Antibody Fv mutations at the surface of a DUF6471 protein

The binder covered a mostly helical surface, rich in arginine, lysine and histidine, on a DUF6471 domain-containing protein from Sphingomonadales. The binder was an antibody Fv that met this basic surface with acidic and aromatic side chains from both its chains.

Target sequence: MPVSYQMPSDRREWQHFVRAYLKAIMLLRGFTYQTLSEALSSKLGVEMHADQLRKLIHRGAFKAEFLLQCAVAMGIESLDMPRFESLTERGKR

Starting design: VH: EVQLVESGGGLVQPGGSLRLSCAASGFTFNYYFMHWVRQAPGKGLEWVASIDAFLIEIYYADSVKGRFTISADTSKNTAYLQMNSLRAEDTAVYYCARADKFESDAFDYWGQGTLVTVSS VL: DIQMTQSPSSLSASVGDRVTITCRASQSIGNDLAWYQQKPGKAPKLLIYSASSLQSGVPSRFSGSRSGTDFTLTISSLQPEDFATYYCQQDYSLPLTFGQGTKVEIK

Predicted structure:
């Protein structure tokens, strides 16, 4: 990532970055917490109720393996690295 | 120092409106859930509404859905609760509270509360 | 909606007593439970989060535990400043819900 723009400066900002990233992917792929929960179960045997999934994603402290599980469940074959400032410019992204 | 200061409470007639404010300091409130919780006189606590200004996720209790609107101004670190079509049962002290997502979803800081009285 | 049922609704105890307050969830909520203390005229204060984790700055005489859907707040040696009403709250699912409260009075 270019160092010429705003980057996360502490652990909490990194947590906000990764949760915004996963949420943005969900929105782009048309997944809700309910449908992602169903996909995790059916494709990967990962059992997680939609409310627990929502809380885990909001915390932004999930392991990298969980991010990959979600990506696979949503049918994603590659992950693009977004800019932190693009995710934090809240609006219709 | 984390602080939450509510304002905007007062006496209003049924059917009226009030706007509550929760001014936050000592943290970047854009990175936390902000909540409104109310307590009727002599009664327990009731969750009212929540906002995650970062992800633009907003939730309401059924009892206020359609009448109350939660919002935030991230440039002022302030959350708001617009209360319309007020009823006698909305009479309560209204607290704002923060949830620290890093550790838990529990409400780790609360404001002092602001009293809303809905009475003729 | 998840109902949180506290017991007892009130109790009286002497300084130094061990006090136990219980809270039952109407369904499984894992460890997604918090305990709050509220003194008259004051905002609630977080004591315990995640069922058993002690909030920073809270005296170690407070503890929380879980057995299934039953949760317990324990005060190992009641102090005069512990006169308050105590609430449990689930943060497992929306709507967020609180127990009815337990008023602790010091004899």

All structures were computed, and every change in binding was a prediction rather than a measurement. Residues are numbered sequentially along each chain, not by an antibody scheme. Each round mutated the working design, the best so far, and was judged against it.

1. The light-chain D91L variant was predicted to bind about as well as the starting design, which remained the working design. In CDR-L3, the aspartate had formed a salt bridge and a backbone hydrogen bond with target K55. Leucine kept only the backbone bond, which needs no particular side chain. The charge may have been dispensable because light-chain D32 also paired with that lysine.

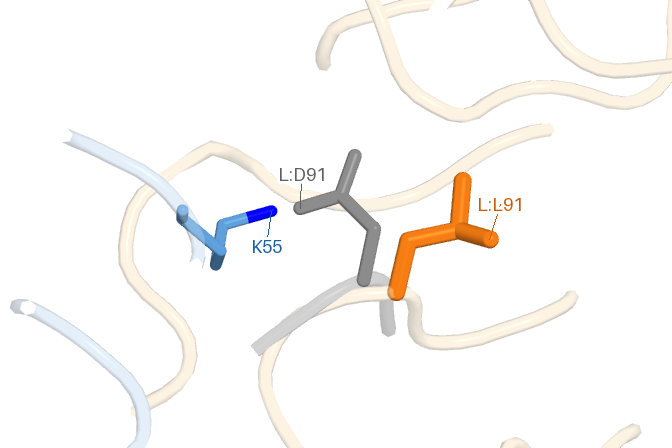
Light-chain D91L beside target K55, with the old side chain in gray, the new one in orange and the target in blue. Only one of the repeated predictions is pictured each time, with dashes for its possible hydrogen bonds; the discussion ignores those that don't recur across predictions.

2. For heavy-chain F54L, predicted affinity stayed level, and the mutation was not kept. The CDR-H2 phenylalanine had rested against target H16, A20 and T88, whereas the smaller leucine reached only T88. Heavy-chain D105 also lost its salt bridge to target R59. A smaller hydrophobic side chain apparently sufficed here.

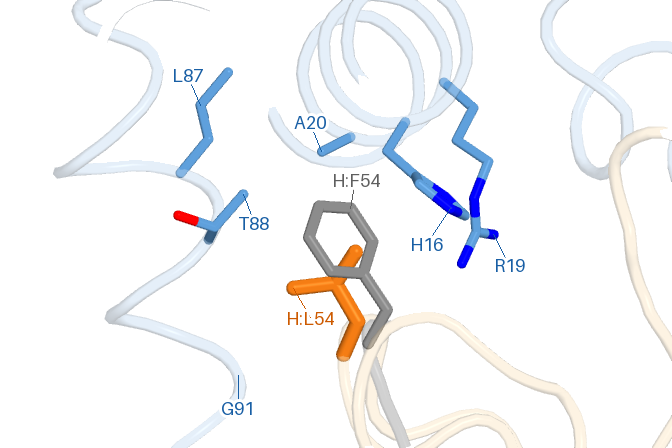
Heavy-chain F54L with target H16, R19, A20, L87 and T88.

3. The predicted effect of heavy-chain F33W+E57L was far weaker binding, and the pair was dropped. Heavy-chain F33 in CDR-H1 had lain against target H58, while heavy-chain E57 in CDR-H2 had formed a salt bridge with target K23 and hydrogen bonds with target Y33 and H58. The variant could not be placed reliably on the target. Leucine cannot make those polar bonds and tryptophan may have crowded the site, but this round did not separate the two effects.

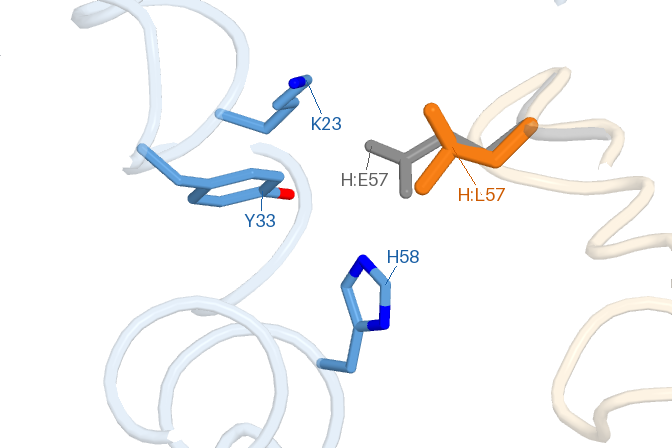
Heavy-chain E57L laid onto the earlier design's pose, with target K23, Y33 and H58.

4. With light-chain S93F, the binder ranked alongside the working design in predicted binding, so serine stayed. Both side chains at this CDR-L3 position lay against target D51, and light-chain Y92 gained a backbone hydrogen bond to target R54. An aromatic ring seemed to offer little beside an aspartate.

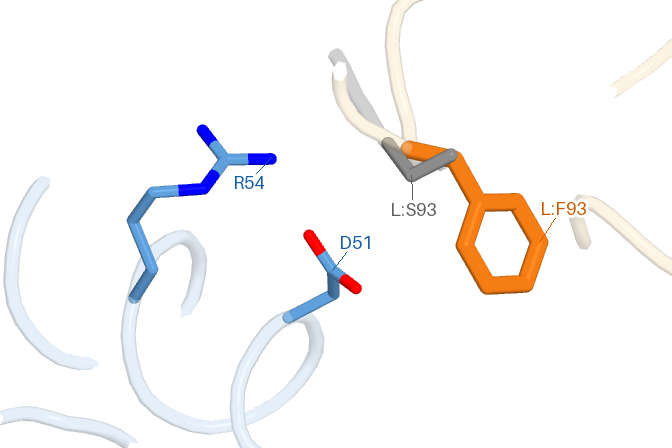
Light-chain S93F with target D51 and R54.

5. The heavy-chain K101S variant was expected to bind more tightly and became the working design. The CDR-H3 lysine had pressed against target R19 and H58, bringing its positive charge close to the arginine's. Serine instead hydrogen-bonded to target R19 and made a backbone hydrogen bond with target R59. Exchanging repulsion for polar bonds probably outweighed the loss of the salt bridge between heavy-chain D52 and target R19.

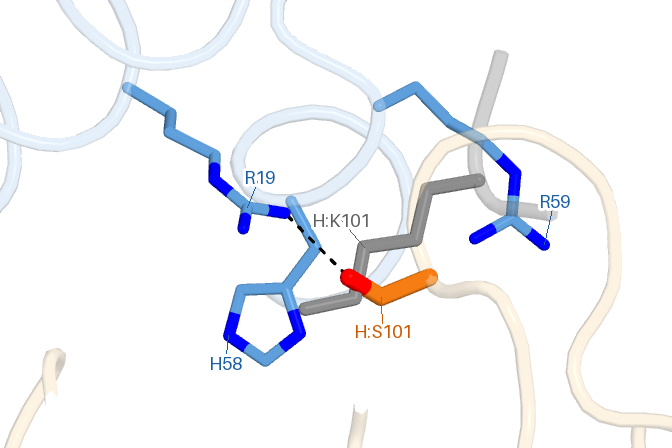
Heavy-chain K101S with target R19, H58 and R59.

6. For heavy-chain L55R + light-chain L94N, computed affinity held steady, and neither mutation was kept. The CDR-H2 leucine had contacted target R19, A20 and K23, while arginine found no stable partner, perhaps repelled by those basic residues. In CDR-L3, leucine had only grazed target D51 and R54, and asparagine grazed R54. Shifts elsewhere, including a new salt bridge from heavy-chain D52 to target K23, may have compensated.

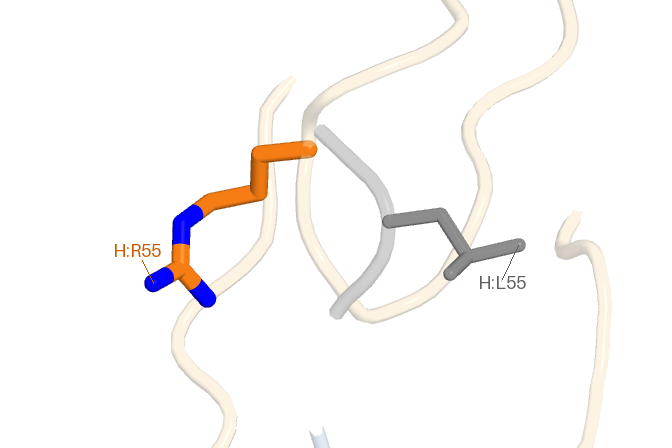
Heavy-chain L55R, with the old binder laid onto the new pose and no target residue near enough to draw.

7. The prediction for heavy-chain E57K+Y59N was, in short, far worse, and the working design stood. In CDR-H2, the glutamate had bonded to target K23, Y33 and H58, and the tyrosine had leaned on target R54. No dependable complex emerged for the variant. A lysine facing target K23 was a plausible cause, although losing the tyrosine ring could also have contributed.

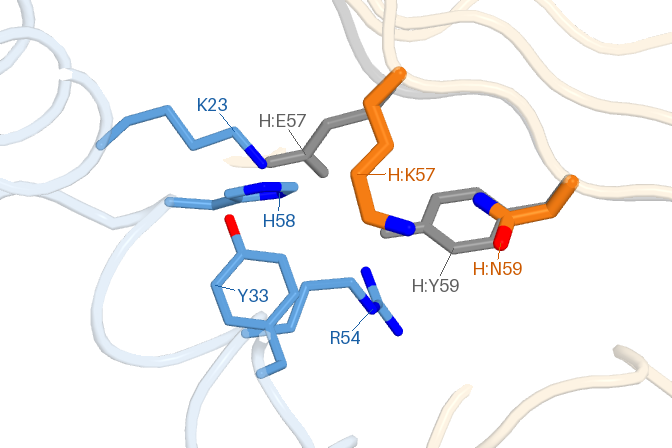
Heavy-chain E57K+Y59N laid onto the earlier design's pose, with target K23, Y33, R54 and H58.

8. With heavy-chain F33D, the binder fell below the working design in predicted binding and was set aside. The CDR-H1 aspartate kept the phenylalanine's contact with target H58 and added a hydrogen bond to it. However, heavy-chain E57 lost its own hydrogen bond to that histidine, and heavy-chain F54 and L55 lost contact with target L87 and K23, respectively. The new acid may have competed with the glutamate and unsettled CDR-H2.

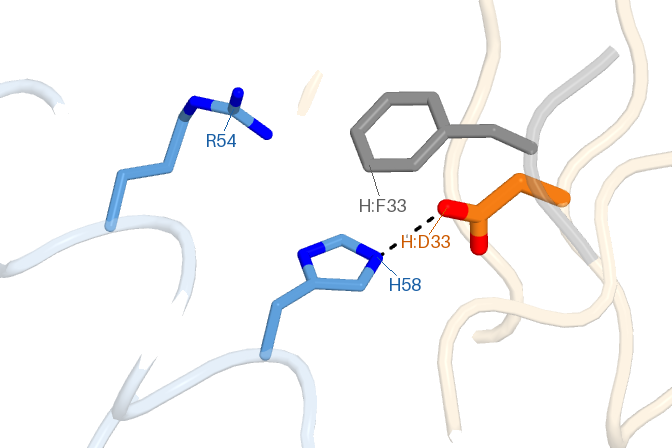
Heavy-chain F33D with target R54 and H58.

9. The heavy-chain F102G variant was predicted to bind less tightly and was rejected. The CDR-H3 ring had nestled among target R12, Q15, H16 and R19, whereas glycine only brushed target Q15, R59 and A61. Heavy-chain D52 regained its salt bridge to target R19, and heavy-chain E103 switched from target R12 to R11. Neither seemed to replace the broad packing surface of the ring.

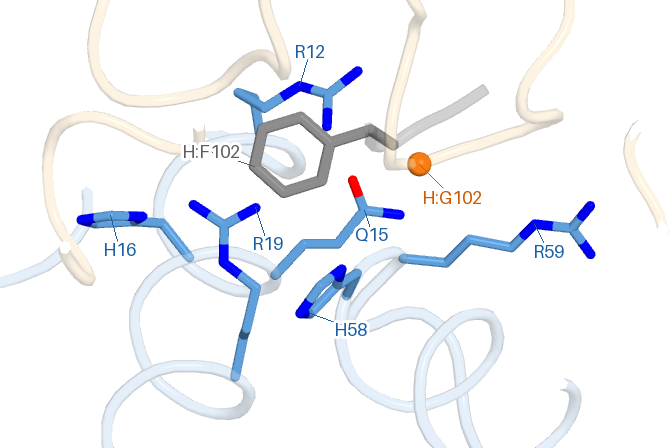
Heavy-chain F102G with target R12, Q15, H16, R19, H58 and R59.

10. For heavy-chain S101N+D105T, modelled affinity fell, and both CDR-H3 mutations were discarded. Asparagine made only glancing contacts in place of the serine's hydrogen bonds to target R19 and R59. Threonine had no lasting contact where aspartate had formed salt bridges with target R54 and R59. Heavy-chain F102 also lost its packing against target H16 and R19. Either mutation, or both, could have caused the decline.

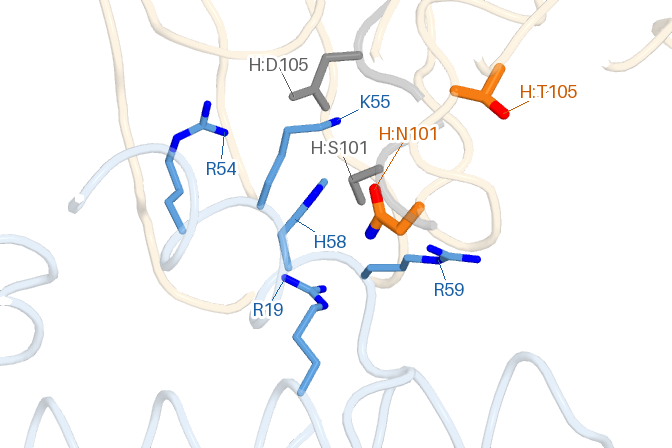
Heavy-chain S101N+D105T with target R19, R54, K55, H58 and R59.

11. In a word, the predicted effect of heavy-chain F102Y was neutral, and phenylalanine was retained. Tyrosine preserved the CDR-H3 packing against target R12, Q15, H16 and R19 and added hydrogen bonds to the last two. Together with the glycine result, this suggested that the ring mattered more than extra bonds, which may only have replaced bonds to water.

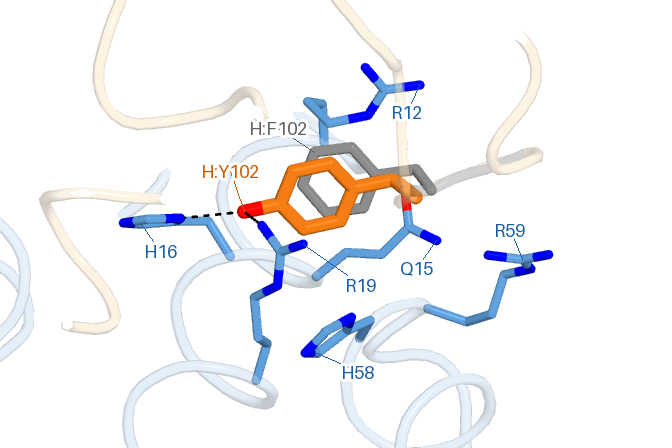
Heavy-chain F102Y with target R12, Q15, H16, R19, H58 and R59.

12. With heavy-chain E57T, the binder ranked far below the working design in predicted binding and was not kept. Its position on the target became uncertain. Threonine is short and uncharged, so it presumably could not reproduce the glutamate's salt bridge to target K23 or its hydrogen bonds to target Y33 and H58. Replacing this CDR-H2 residue alone was enough for a large loss, making it the likely common cause in rounds 3 and 7.

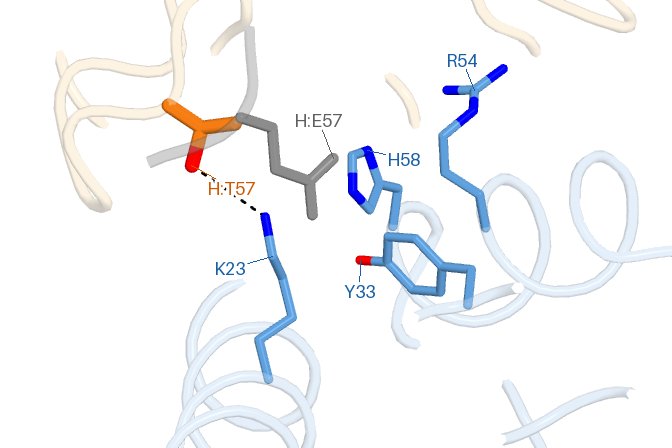
Heavy-chain E57T with target K23, Y33, R54 and H58.

13. The light-chain L94Y variant was expected to bind more tightly and became the working design, which still carried heavy-chain K101S. Where the CDR-L3 leucine had scarcely reached target D51 and R54, tyrosine settled against R54. Light-chain Y92 gained contact with target D51 and moved its backbone hydrogen bond from target Q52 to R54, although some contacts elsewhere lapsed. An aromatic face suits the flat charged group of arginine, which may explain the gain.

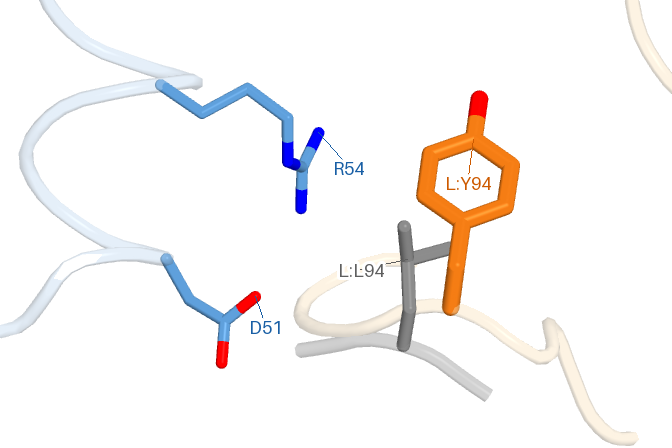
Light-chain L94Y with target D51 and R54.

14. For light-chain S53T, predicted affinity was about unchanged, and the mutation was left out. Neither serine nor threonine at this CDR-L2 position made a persistent contact with the target, so the added methyl group presumably had nothing to act on.

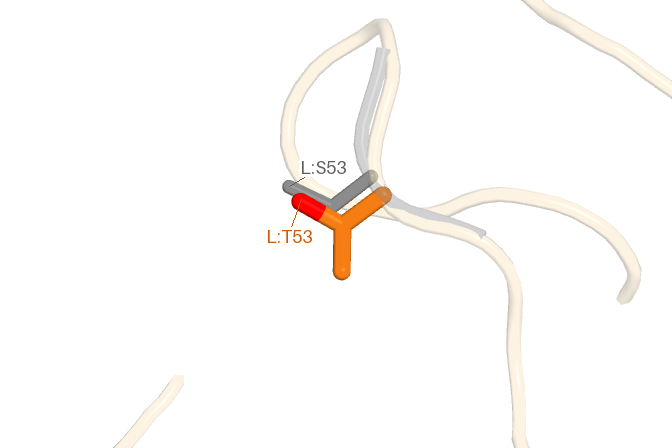
Light-chain S53T, with no target residue near enough to draw.

15. The computed verdict on heavy-chain S104T was neutral, and the working design was unchanged. The CDR-H3 serine had made no consistent contact, and threonine only skimmed target R59, apparently too lightly to matter.

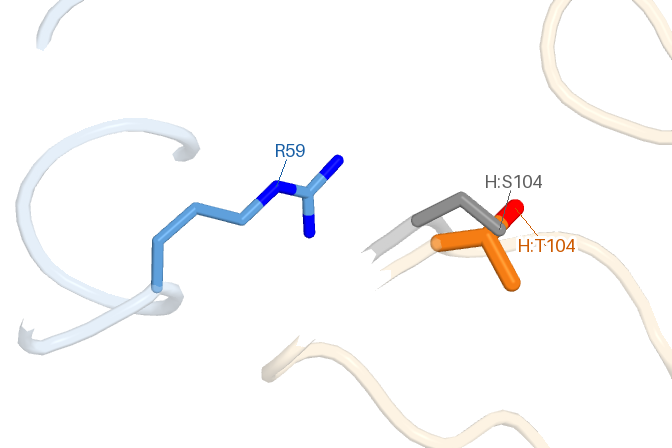
Heavy-chain S104T with target R59.

16. With heavy-chain T28I+S104T, the binder ranked above the working design in predicted binding, and both mutations were kept. Position 28 in CDR-H1 held no stable target contact before or after, and heavy-chain T104 again only skimmed target R59. Elsewhere, heavy-chain L55 and I56 gained backbone hydrogen bonds with target K23. Since S104T alone had been neutral, the gain appeared to require T28I, by itself or in combination. The mutated residues' own contacts did not explain it.

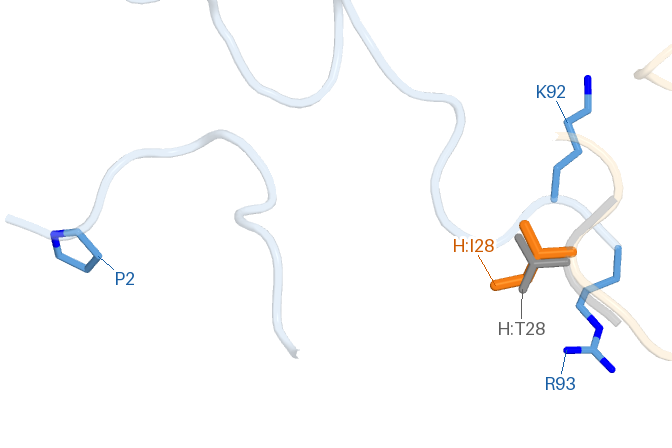
Heavy-chain T28I with target P2, K92 and R93.

The best design overall carried heavy-chain T28I+K101S+S104T and light-chain L94Y, and was predicted to bind far better than the starting design.

Final design: VH: EVQLVESGGGLVQPGGSLRLSCAASGFIFNYYFMHWVRQAPGKGLEWVASIDAFLIEIYYADSVKGRFTISADTSKNTAYLQMNSLRAEDTAVYYCARADSFETDAFDYWGQGTLVTVSS VL: DIQMTQSPSSLSASVGDRVTITCRASQSIGNDLAWYQQKPGKAPKLLIYSASSLQSGVPSRFSGSRSGTDFTLTISSLQPEDFATYYCQQDYSYPLTFGQGTKVEIK

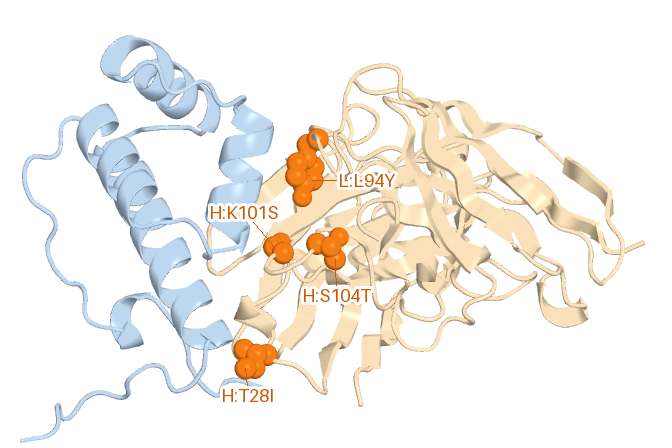
The whole final complex, with the target in pale blue, the binder in pale orange and the side chains that differ from the start as orange spheres.

The predictions favored well-placed acids and aromatic rings against this basic surface. The clearest requirement was glutamate at heavy-chain 57, facing target K23, Y33 and H58, since every variant lacking it fared far worse. Rings were favored at heavy-chain 33 against target H58, at heavy-chain 102 (phenylalanine or tyrosine) against the target helix bearing R12 to R19, and at light-chain 94 (tyrosine) against target R54. Heavy-chain 101 did best with a small, uncharged serine beside target R19. Aspartate at heavy-chain 105 and isoleucine at heavy-chain 28 also seemed worth keeping, though each position was changed only in a pair.

Heavy-chain 54 and 55 and light-chain 91 and 93 tolerated the substitutions tried. The predictions argued against placing lysine at heavy-chain 57 or 101, stripping the ring from heavy-chain 102, or trading the ring at heavy-chain 33 for an acid, even on a surface with so much positive charge.